Designing an antibody Fv against a bacterial DUF503 domain-containing protein

Our target is a bacterial DUF503 domain-containing protein, with this sequence: MIIGLRTVELFIPHAQSLKEKRQVLRRIKDRVKSKLNVSYSEIDHQDKWQRSCLGFVTIANRRVDIDRRLDSIIRIIEADDRVVVVEMEQEYL

Our starting binder is an antibody Fv, with these heavy-chain and light-chain variable domains: VH: QVQLKESGPGLVAPSQSLSITCTVSGFSVTTNILSWIRQPPGKGLEWLGVIWFSGKTYYNSAFLSRLSISKDNSKSQVFLKMNSLQTDDTAIYYCVRTSEKKGPVWGAGTTVTVSS VL: DVLMTQTPLSLPVSLGDQASISCRSSQSLDYPDGPTLLEWYLQKPGQSPQLLIYKVSNRYSGVPDRFSGSGSGTDFTLKINRVEAEDLGLYYCFQHNFYPSTFGGGTKLEIK

Here is the predicted structure of the unmutated complex.
Amino acid sequence: MIIGLRTVELFIPHAQSLKEKRQVLRRIKDRVKSKLNVSYSEIDHQDKWQRSCLGFVTIANRRVDIDRRLDSIIRIIEADDRVVVVEMEQEYL
Amino acid sequence: QVQLKESGPGLVAPSQSLSITCTVSGFSVTTNILSWIRQPPGKGLEWLGVIWFSGKTYYNSAFLSRLSISKDNSKSQVFLKMNSLQTDDTAIYYCVRTSEKKGPVWGAGTTVTVSS
Amino acid sequence: DVLMTQTPLSLPVSLGDQASISCRSSQSLDYPDGPTLLEWYLQKPGQSPQLLIYKVSNRYSGVPDRFSGSGSGTDFTLKINRVEAEDLGLYYCFQHNFYPSTFGGGTKLEIK
Repeated sequence: MIIGLRTVELFIPHAQSLKEKRQVLRRIKDRVKSKLNVSYSEIDHQDKWQRSCLGFVTIANRRVDIDRRLDSIIRIIEADDRVVVVEMEQEYL
Repeated sequence: QVQLKESGPGLVAPSQSLSITCTVSGFSVTTNILSWIRQPPGKGLEWLGVIWFSGKTYYNSAFLSRLSISKDNSKSQVFLKMNSLQTDDTAIYYCVRTSEKKGPVWGAGTTVTVSS
Repeated sequence: DVLMTQTPLSLPVSLGDQASISCRSSQSLDYPDGPTLLEWYLQKPGQSPQLLIYKVSNRYSGVPDRFSGSGSGTDFTLKINRVEAEDLGLYYCFQHNFYPSTFGGGTKLEIK
């Protein structure tokens, strides 16, 4: 059993309020949830309009399955023109 | 341990193309940003371009369409290709892991000489 | 493009002196809700550049505490409290808040 953690730093250049940021993040979270078996949360920058750090976690028996699943998150996020990924980290537990 | 190692042709004739491979270990090219920087002999450092997580690239405008950066995630490699070399493209070429949160990590560099 | 101007171009010192190198950007490197990505490098003769400072003021691992970085907006400074022989060489500032990312022209720290 392996736990995979991916952290993703986002820049949201056009958000002018926390409400606008939350709308962008909700759309991303909904798309990730509809396509991938992962648990997720905003883990930093909750008080920033134009920044967010999202944490994604999943569990599998093989590292390759974790990698494939978590790598799909990049494609989902970058399909949204309203966000830019500025930093990313991965850890296995 | 994070490492980057550049491998290039050494000597190239003018008007030919340059291909350099950066092989990385200790981190994934799918979760990191890689850039290329060069230093001509006796001159300062020159940023060439960058490749992001999804493969999106940004280039120094001085190199217009003759520069391309790509990567192969399965081989842990990032590639620099530069066409139409001239003698002033002689330099040490570096690949660099770029980060907003962490200090960057540089390769040792590979020397490319453009001469007939 | 963001132009990075370093001063002085040459800085002669005696060992033990305090040294100060300035880097000025042609536009603000202040970044809404994000860090200023300003770095300082030392390049000794025949060697690759080595990172000293990142994000304006963070010393890289293994860098002595006699090195410090500061600044904001368009004005940035690297200070060396007591210059030692191994500190001699070329110093570069570098910004990567904006593409193309750009280096300063360099400052040579040398014995007077």

Numbering runs sequentially along each chain, without an antibody numbering scheme. Every structure and outcome here is a computational prediction, assessed at the binding interface, and nothing is measured.

The site centres on a target strand that includes V84, V85, V86, E87 and M88. Heavy-chain W52 and F53 lie against its valines, and heavy-chain S54 reaches target E78 on a helix. The third heavy-chain loop forms salt bridges with target E9, R51 and E89, while the first light-chain loop meets target F11 and the target loop from K48 to Q50.

We begin with light-chain P35W, which replaces a proline that only grazes target R51. Carrying this change, the binder forms a predicted interaction weaker than that of the starting design, which remains the running best. The model cannot place the variant reliably, so we have no new contacts to inspect. Perhaps tryptophan is too bulky for this part of the loop.

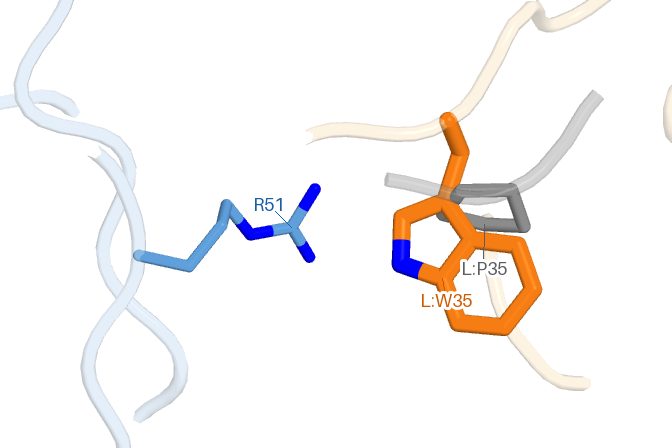
Light-chain P35W beside target R51, with the old side chain gray, the new one orange and the target residue blue. Throughout, dashed lines are the polar contacts of just the one model drawn; the text counts only contacts that most of the models share.

The next trial is heavy-chain T31L + light-chain P35E. The threonine rests on target M88, and the proline again just brushes target R51. Together, the changes yield a binder predicted to be tighter, and both enter the running best. The leucine spans target R6, M88 and Q90, while the glutamate hardly reaches R51. Elsewhere, heavy-chain S54 gains packing with target E78, light-chain D33 gains a backbone hydrogen bond to target R51, and heavy-chain W52 leaves target V86. Leucine's larger nonpolar surface may help, but we cannot credit either change alone.

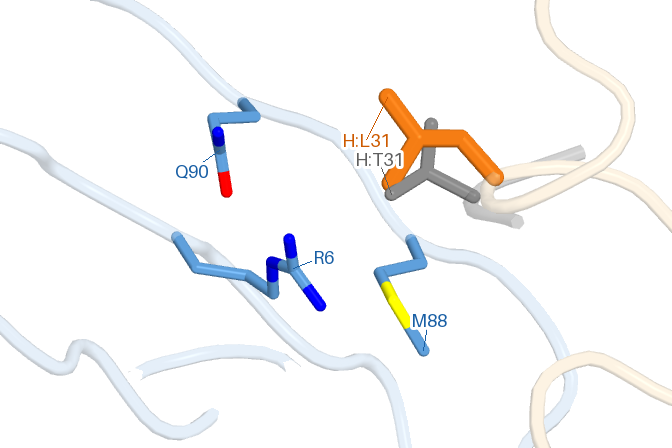
Heavy-chain T31L with target R6, M88 and Q90.

Now take heavy-chain F53L. The phenylalanine lies against target E78, V85, E87 and M88, and makes a backbone hydrogen bond to E78. Following this change, the modelled complex is far less stable, so phenylalanine stays. No dependable binding arrangement emerges for the variant. A plausible reading is that the broad, flat ring bridges the target's helix and strand in a way that the smaller, branched leucine cannot.

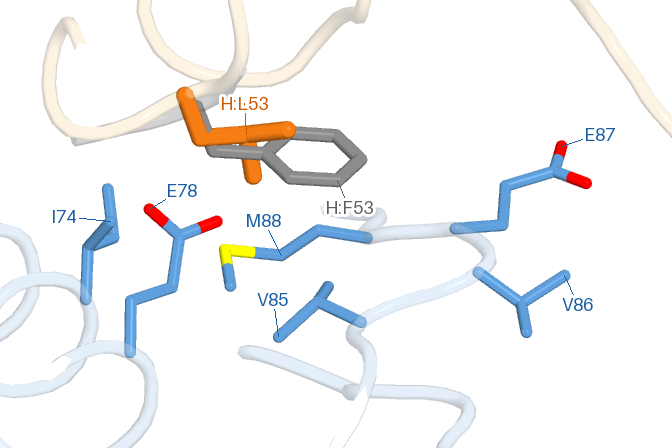
Heavy-chain F53L among target I74, E78 and V85 through M88.

Heavy-chain I33F replaces an isoleucine at the very edge of contact with target V85 and V86. It seems to leave predicted affinity intact, and is not kept. The new ring settles on target V86, but heavy-chain W52 loses its packing with target V85, so one contact may simply be traded for another.

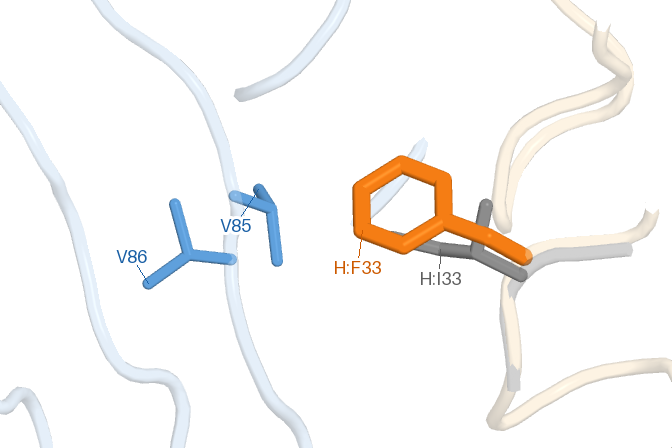
Heavy-chain I33F beside target V85 and V86.

In the third light-chain loop, F98H changes a residue with no consistent target contact. With the running best as the baseline, it raises predicted affinity, and we carry it forward. The histidine has no lasting contact either, so direct contacts do not explain the gain.

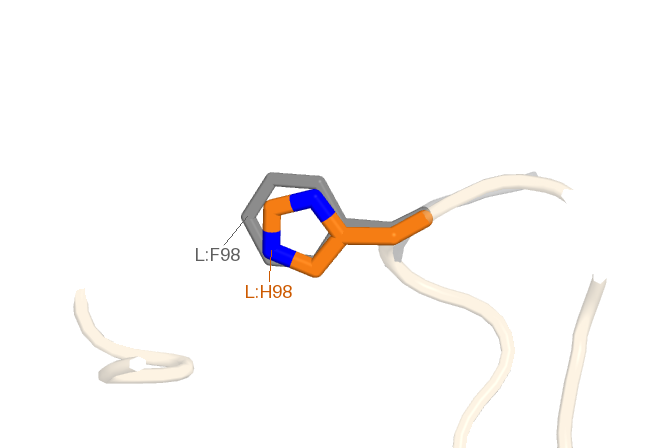
Light-chain F98H, with no target residue close enough to draw.

Next door, light-chain Y99I replaces a tyrosine that also lacks a regular partner on the target. This mutant is expected to bind far more avidly than the running best, and takes its place. The isoleucine makes no persistent target contact. However, heavy-chain W52 exchanges packing against target V85 for a hydrogen bond to its backbone, and heavy-chain K101 loses packing with target E9 while keeping their salt bridge. This light-chain loop typically adjoins the heavy chain, so the change might reposition the binding loops, although that is only an inference.

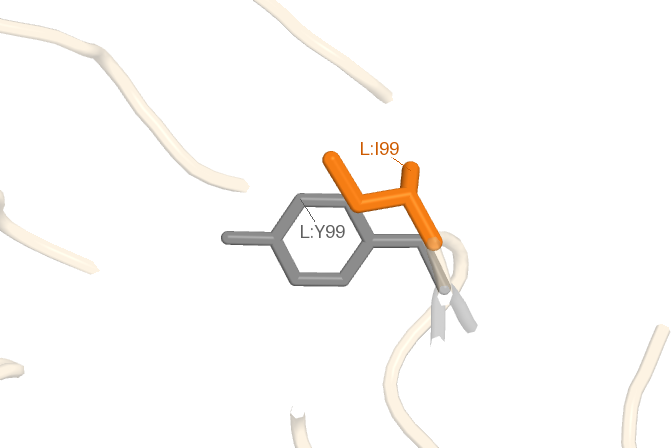
Light-chain Y99I, with no target residue near enough to show.

Heavy-chain K101R alters a lysine that forms a salt bridge with target E9 and meets target E87 through packing and a backbone hydrogen bond. Carrying arginine, the binder forms a computed interaction that roughly matches that of the running best, and lysine stays. The arginine keeps both E87 contacts but pairs with target E89 instead of E9. Apparently, either acidic partner can serve.

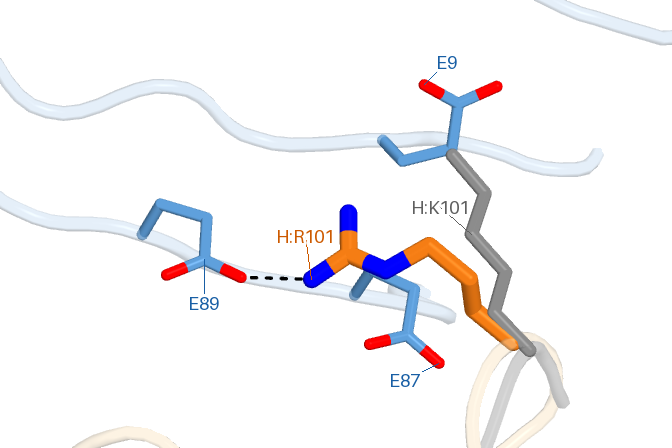
Heavy-chain K101R with target E9, E87 and E89.

Light-chain Y60K replaces a tyrosine in the second light-chain loop that has no sustained contact with the target. It yields a binder predicted to be about equivalent to the running best, and is set aside. The lysine finds no steady partner either, which suggests that this position lies outside the working interface.

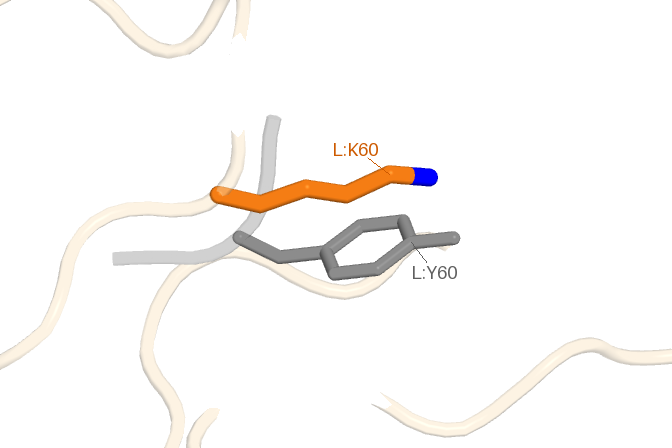
Light-chain Y60K, with no target residue within drawing range.

We return to the first heavy-chain loop with L31F, where leucine touches target R6, M88 and Q90. Following the change, the modelled complex is about equally stable, so leucine remains. Phenylalanine keeps those partners and adds target E89. Leucine probably covers the useful surface already, leaving little for a larger side chain to gain.

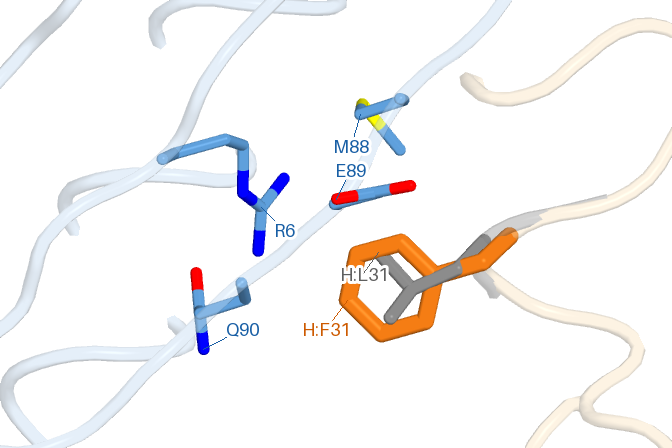
Heavy-chain L31F with target R6, M88, E89 and Q90.

Heavy-chain S54G removes a serine that sits against target I74, R75 and E78, with both side-chain and backbone hydrogen bonds to E78. The change seems to preserve computed affinity, and the running best stands. Glycine retains only the backbone bond, and heavy-chain F53 loses its packing with target E78. The serine hydroxyl thus appears dispensable, at least while that backbone bond survives.

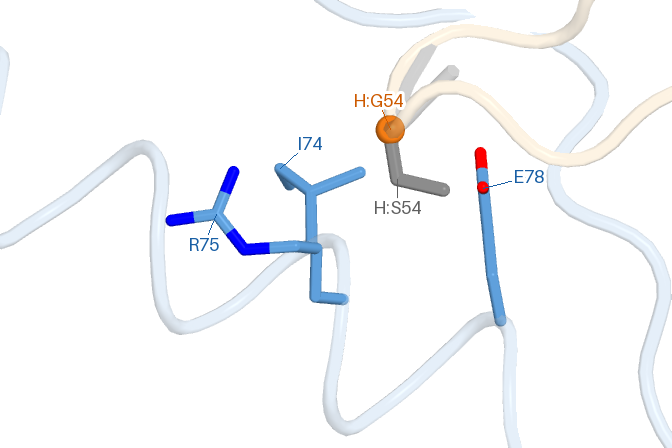
Heavy-chain S54G beside target I74, R75 and E78.

Light-chain Y31L replaces a tyrosine that leans on target F11. Against the running best, it keeps predicted affinity near baseline, and is not adopted. Leucine still meets F11, although light-chain D33 loses a backbone hydrogen bond to target Q50. This contact does not seem to require an aromatic ring on the binder.

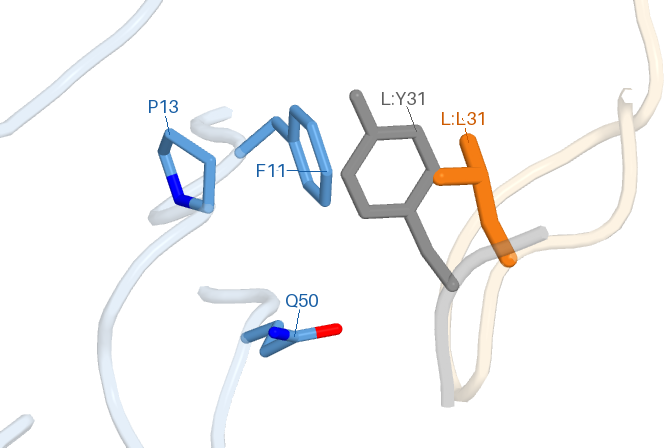
Light-chain Y31L with target F11, P13 and Q50.

Now consider light-chain P32V + D33E. The proline touches target Q50. The aspartate lies against target K48 and Q50, hydrogen bonds to the backbone of W49 and Q50, and makes backbone bonds to Q50 and R51. The double mutant is expected to bind much as the running best does, and neither change is kept. Valine scarcely reaches target Q50, while glutamate adds packing with target W49 and loses the bond to R51. Most of the hydrogen bonding survives, which may explain the tolerance.

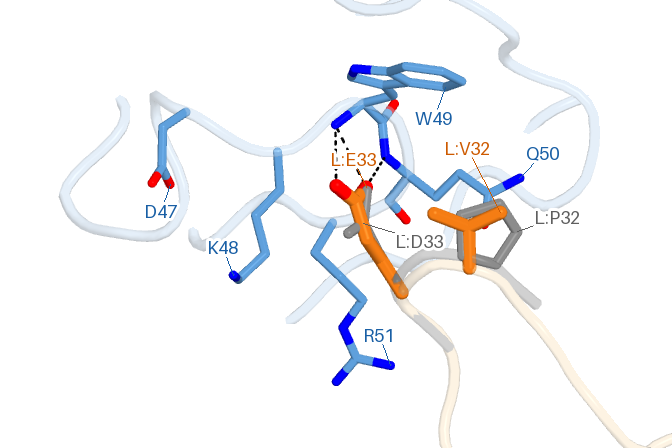
Light-chain P32V + D33E beside target D47 through R51.

Heavy-chain K101R + light-chain P32I changes the lysine that engages target E9 and E87, along with the proline on target Q50. Carrying both, the binder forms a predicted interaction on a par with that of the running best, which stays as it is. Here arginine keeps only packing with target E87 and has no salt bridge. Isoleucine contacts target W49 and Q50 and adds a backbone hydrogen bond to Q50. Gains and losses may cancel, or neither may matter much.

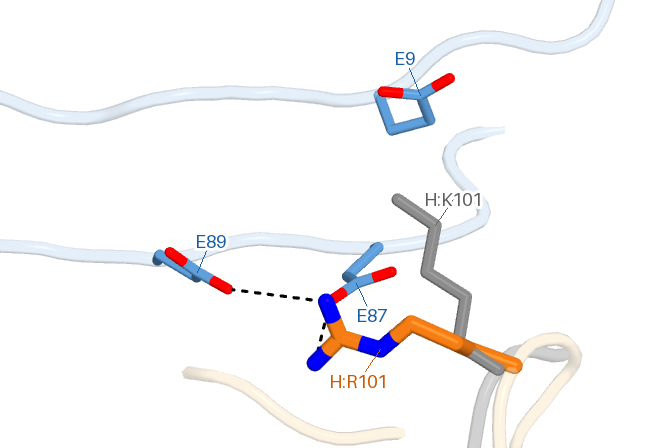
Heavy-chain K101R near target E9, E87 and E89.

Light-chain Y31K puts a charged residue in place of the tyrosine on target F11. It yields a binder modelled as comparable to the running best, so tyrosine remains. Lysine still touches F11, plausibly through its hydrocarbon stem. Heavy-chain L31 loses target Q90, while target Q50 loses packing from light-chain P32 and a backbone bond from light-chain D33, suggesting that these contacts have some slack.

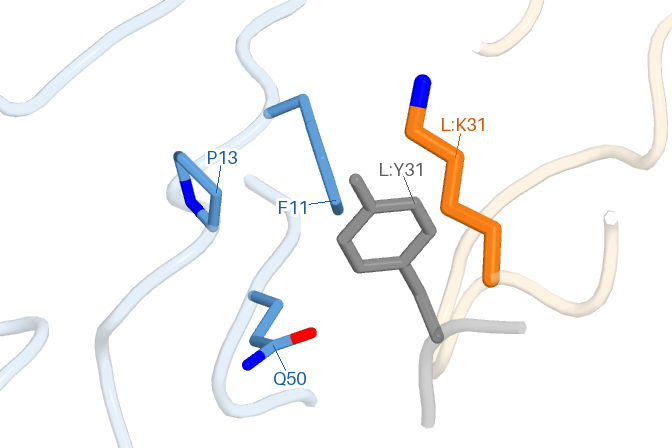
Light-chain Y31K with target F11, P13 and Q50.

Heavy-chain S99G removes a serine that hydrogen bonds to target E87. Following this change, the predicted complex is about as stable as before, and we keep serine. Glycine makes only glancing contact with E87. The lost bond may be worth little, since water can satisfy such polar groups too.

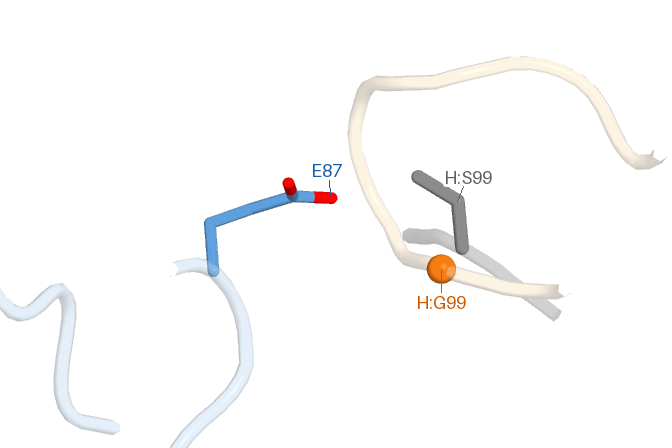
Heavy-chain S99G beside target E87.

Heavy-chain E100Y replaces a glutamate that forms a salt bridge with target R51, rests on target V86 and makes a backbone hydrogen bond to target E87. It seems to leave predicted affinity unchanged, and is not carried forward. Tyrosine gives up the salt bridge, keeps the backbone bond and lies against both V86 and E87, while heavy-chain F53 loses packing with target E78. The ring's contact may compensate for the missing charge pair.

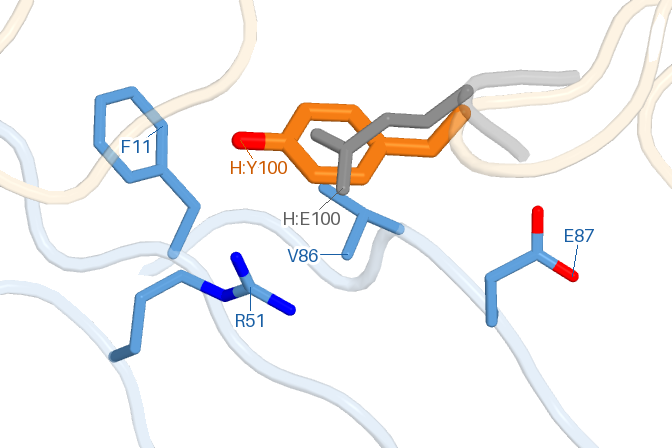
Heavy-chain E100Y with target F11, R51, V86 and E87.

Heavy-chain S54H revisits the serine that nestles against target I74, R75 and E78 and hydrogen bonds to E78. Relative to the running best, it lowers predicted affinity, so serine stays. Histidine still touches I74 and R75 but loses every contact with E78. Target E78 also loses packing from heavy-chain W52 and a hydrogen bond to its backbone from heavy-chain K56, and light-chain D33 loses a backbone bond to target Q50. Since glycine is tolerated, the likely problem is bulk that displaces the loop from E78.

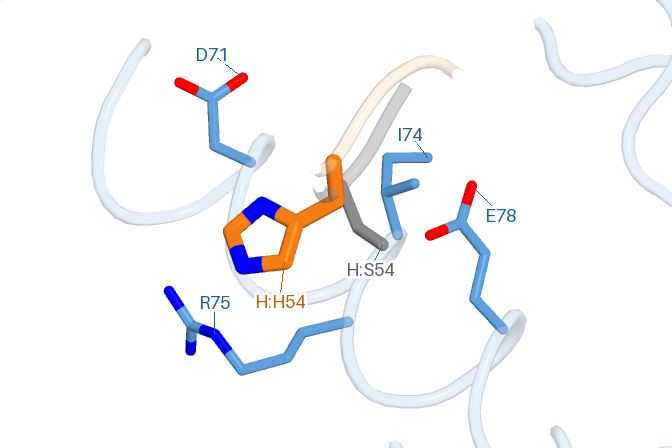
Heavy-chain S54H beside target D71, I74, R75 and E78.

The overall best design carries heavy-chain T31L + light-chain P35E + light-chain F98H + light-chain Y99I. It is predicted to bind far better than the start, with a confidently modelled interface. Its sequence is: VH: QVQLKESGPGLVAPSQSLSITCTVSGFSVTLNILSWIRQPPGKGLEWLGVIWFSGKTYYNSAFLSRLSISKDNSKSQVFLKMNSLQTDDTAIYYCVRTSEKKGPVWGAGTTVTVSS VL: DVLMTQTPLSLPVSLGDQASISCRSSQSLDYPDGETLLEWYLQKPGQSPQLLIYKVSNRYSGVPDRFSGSGSGTDFTLKINRVEAEDLGLYYCFQHNHIPSTFGGGTKLEIK

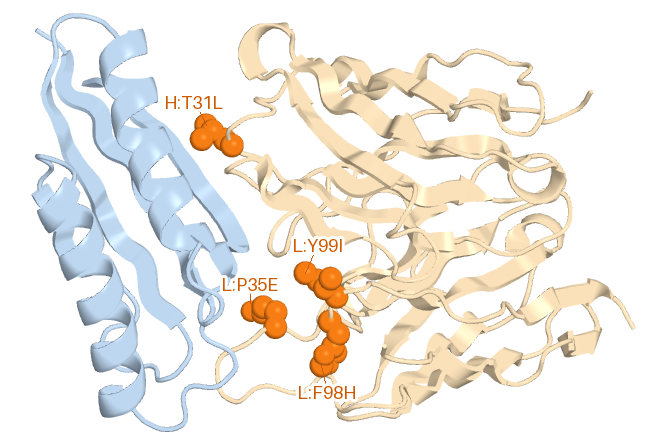
The whole final complex, with the target pale blue, the binder pale orange and side chains that differ from the start as orange spheres.

So what does this target want? At the centre, the predictions favor an aromatic ring at heavy-chain 53, spanning target E78 and the strand from V85 to M88, and a small residue at heavy-chain 54. Heavy-chain W52 and K56 also engage this region, though neither is tested by substitution. At heavy-chain 31, a sizeable hydrophobic residue, leucine or phenylalanine, suits target R6, M88 and Q90.

Around that centre there is more freedom. Light-chain 31 meets target F11 with tyrosine, leucine or lysine, and either acidic residue at light-chain 33 can hydrogen bond to the backbone of target W49 and Q50. Heavy-chain 99 to 101 engage target E87, yet no single salt bridge or side-chain hydrogen bond tested there appears essential. Away from direct contact, the predictions favor histidine at light-chain 98 and especially isoleucine at light-chain 99, for reasons that remain uncertain. They argue against leucine at heavy-chain 53, a residue as bulky as histidine at heavy-chain 54, and tryptophan at light-chain 35.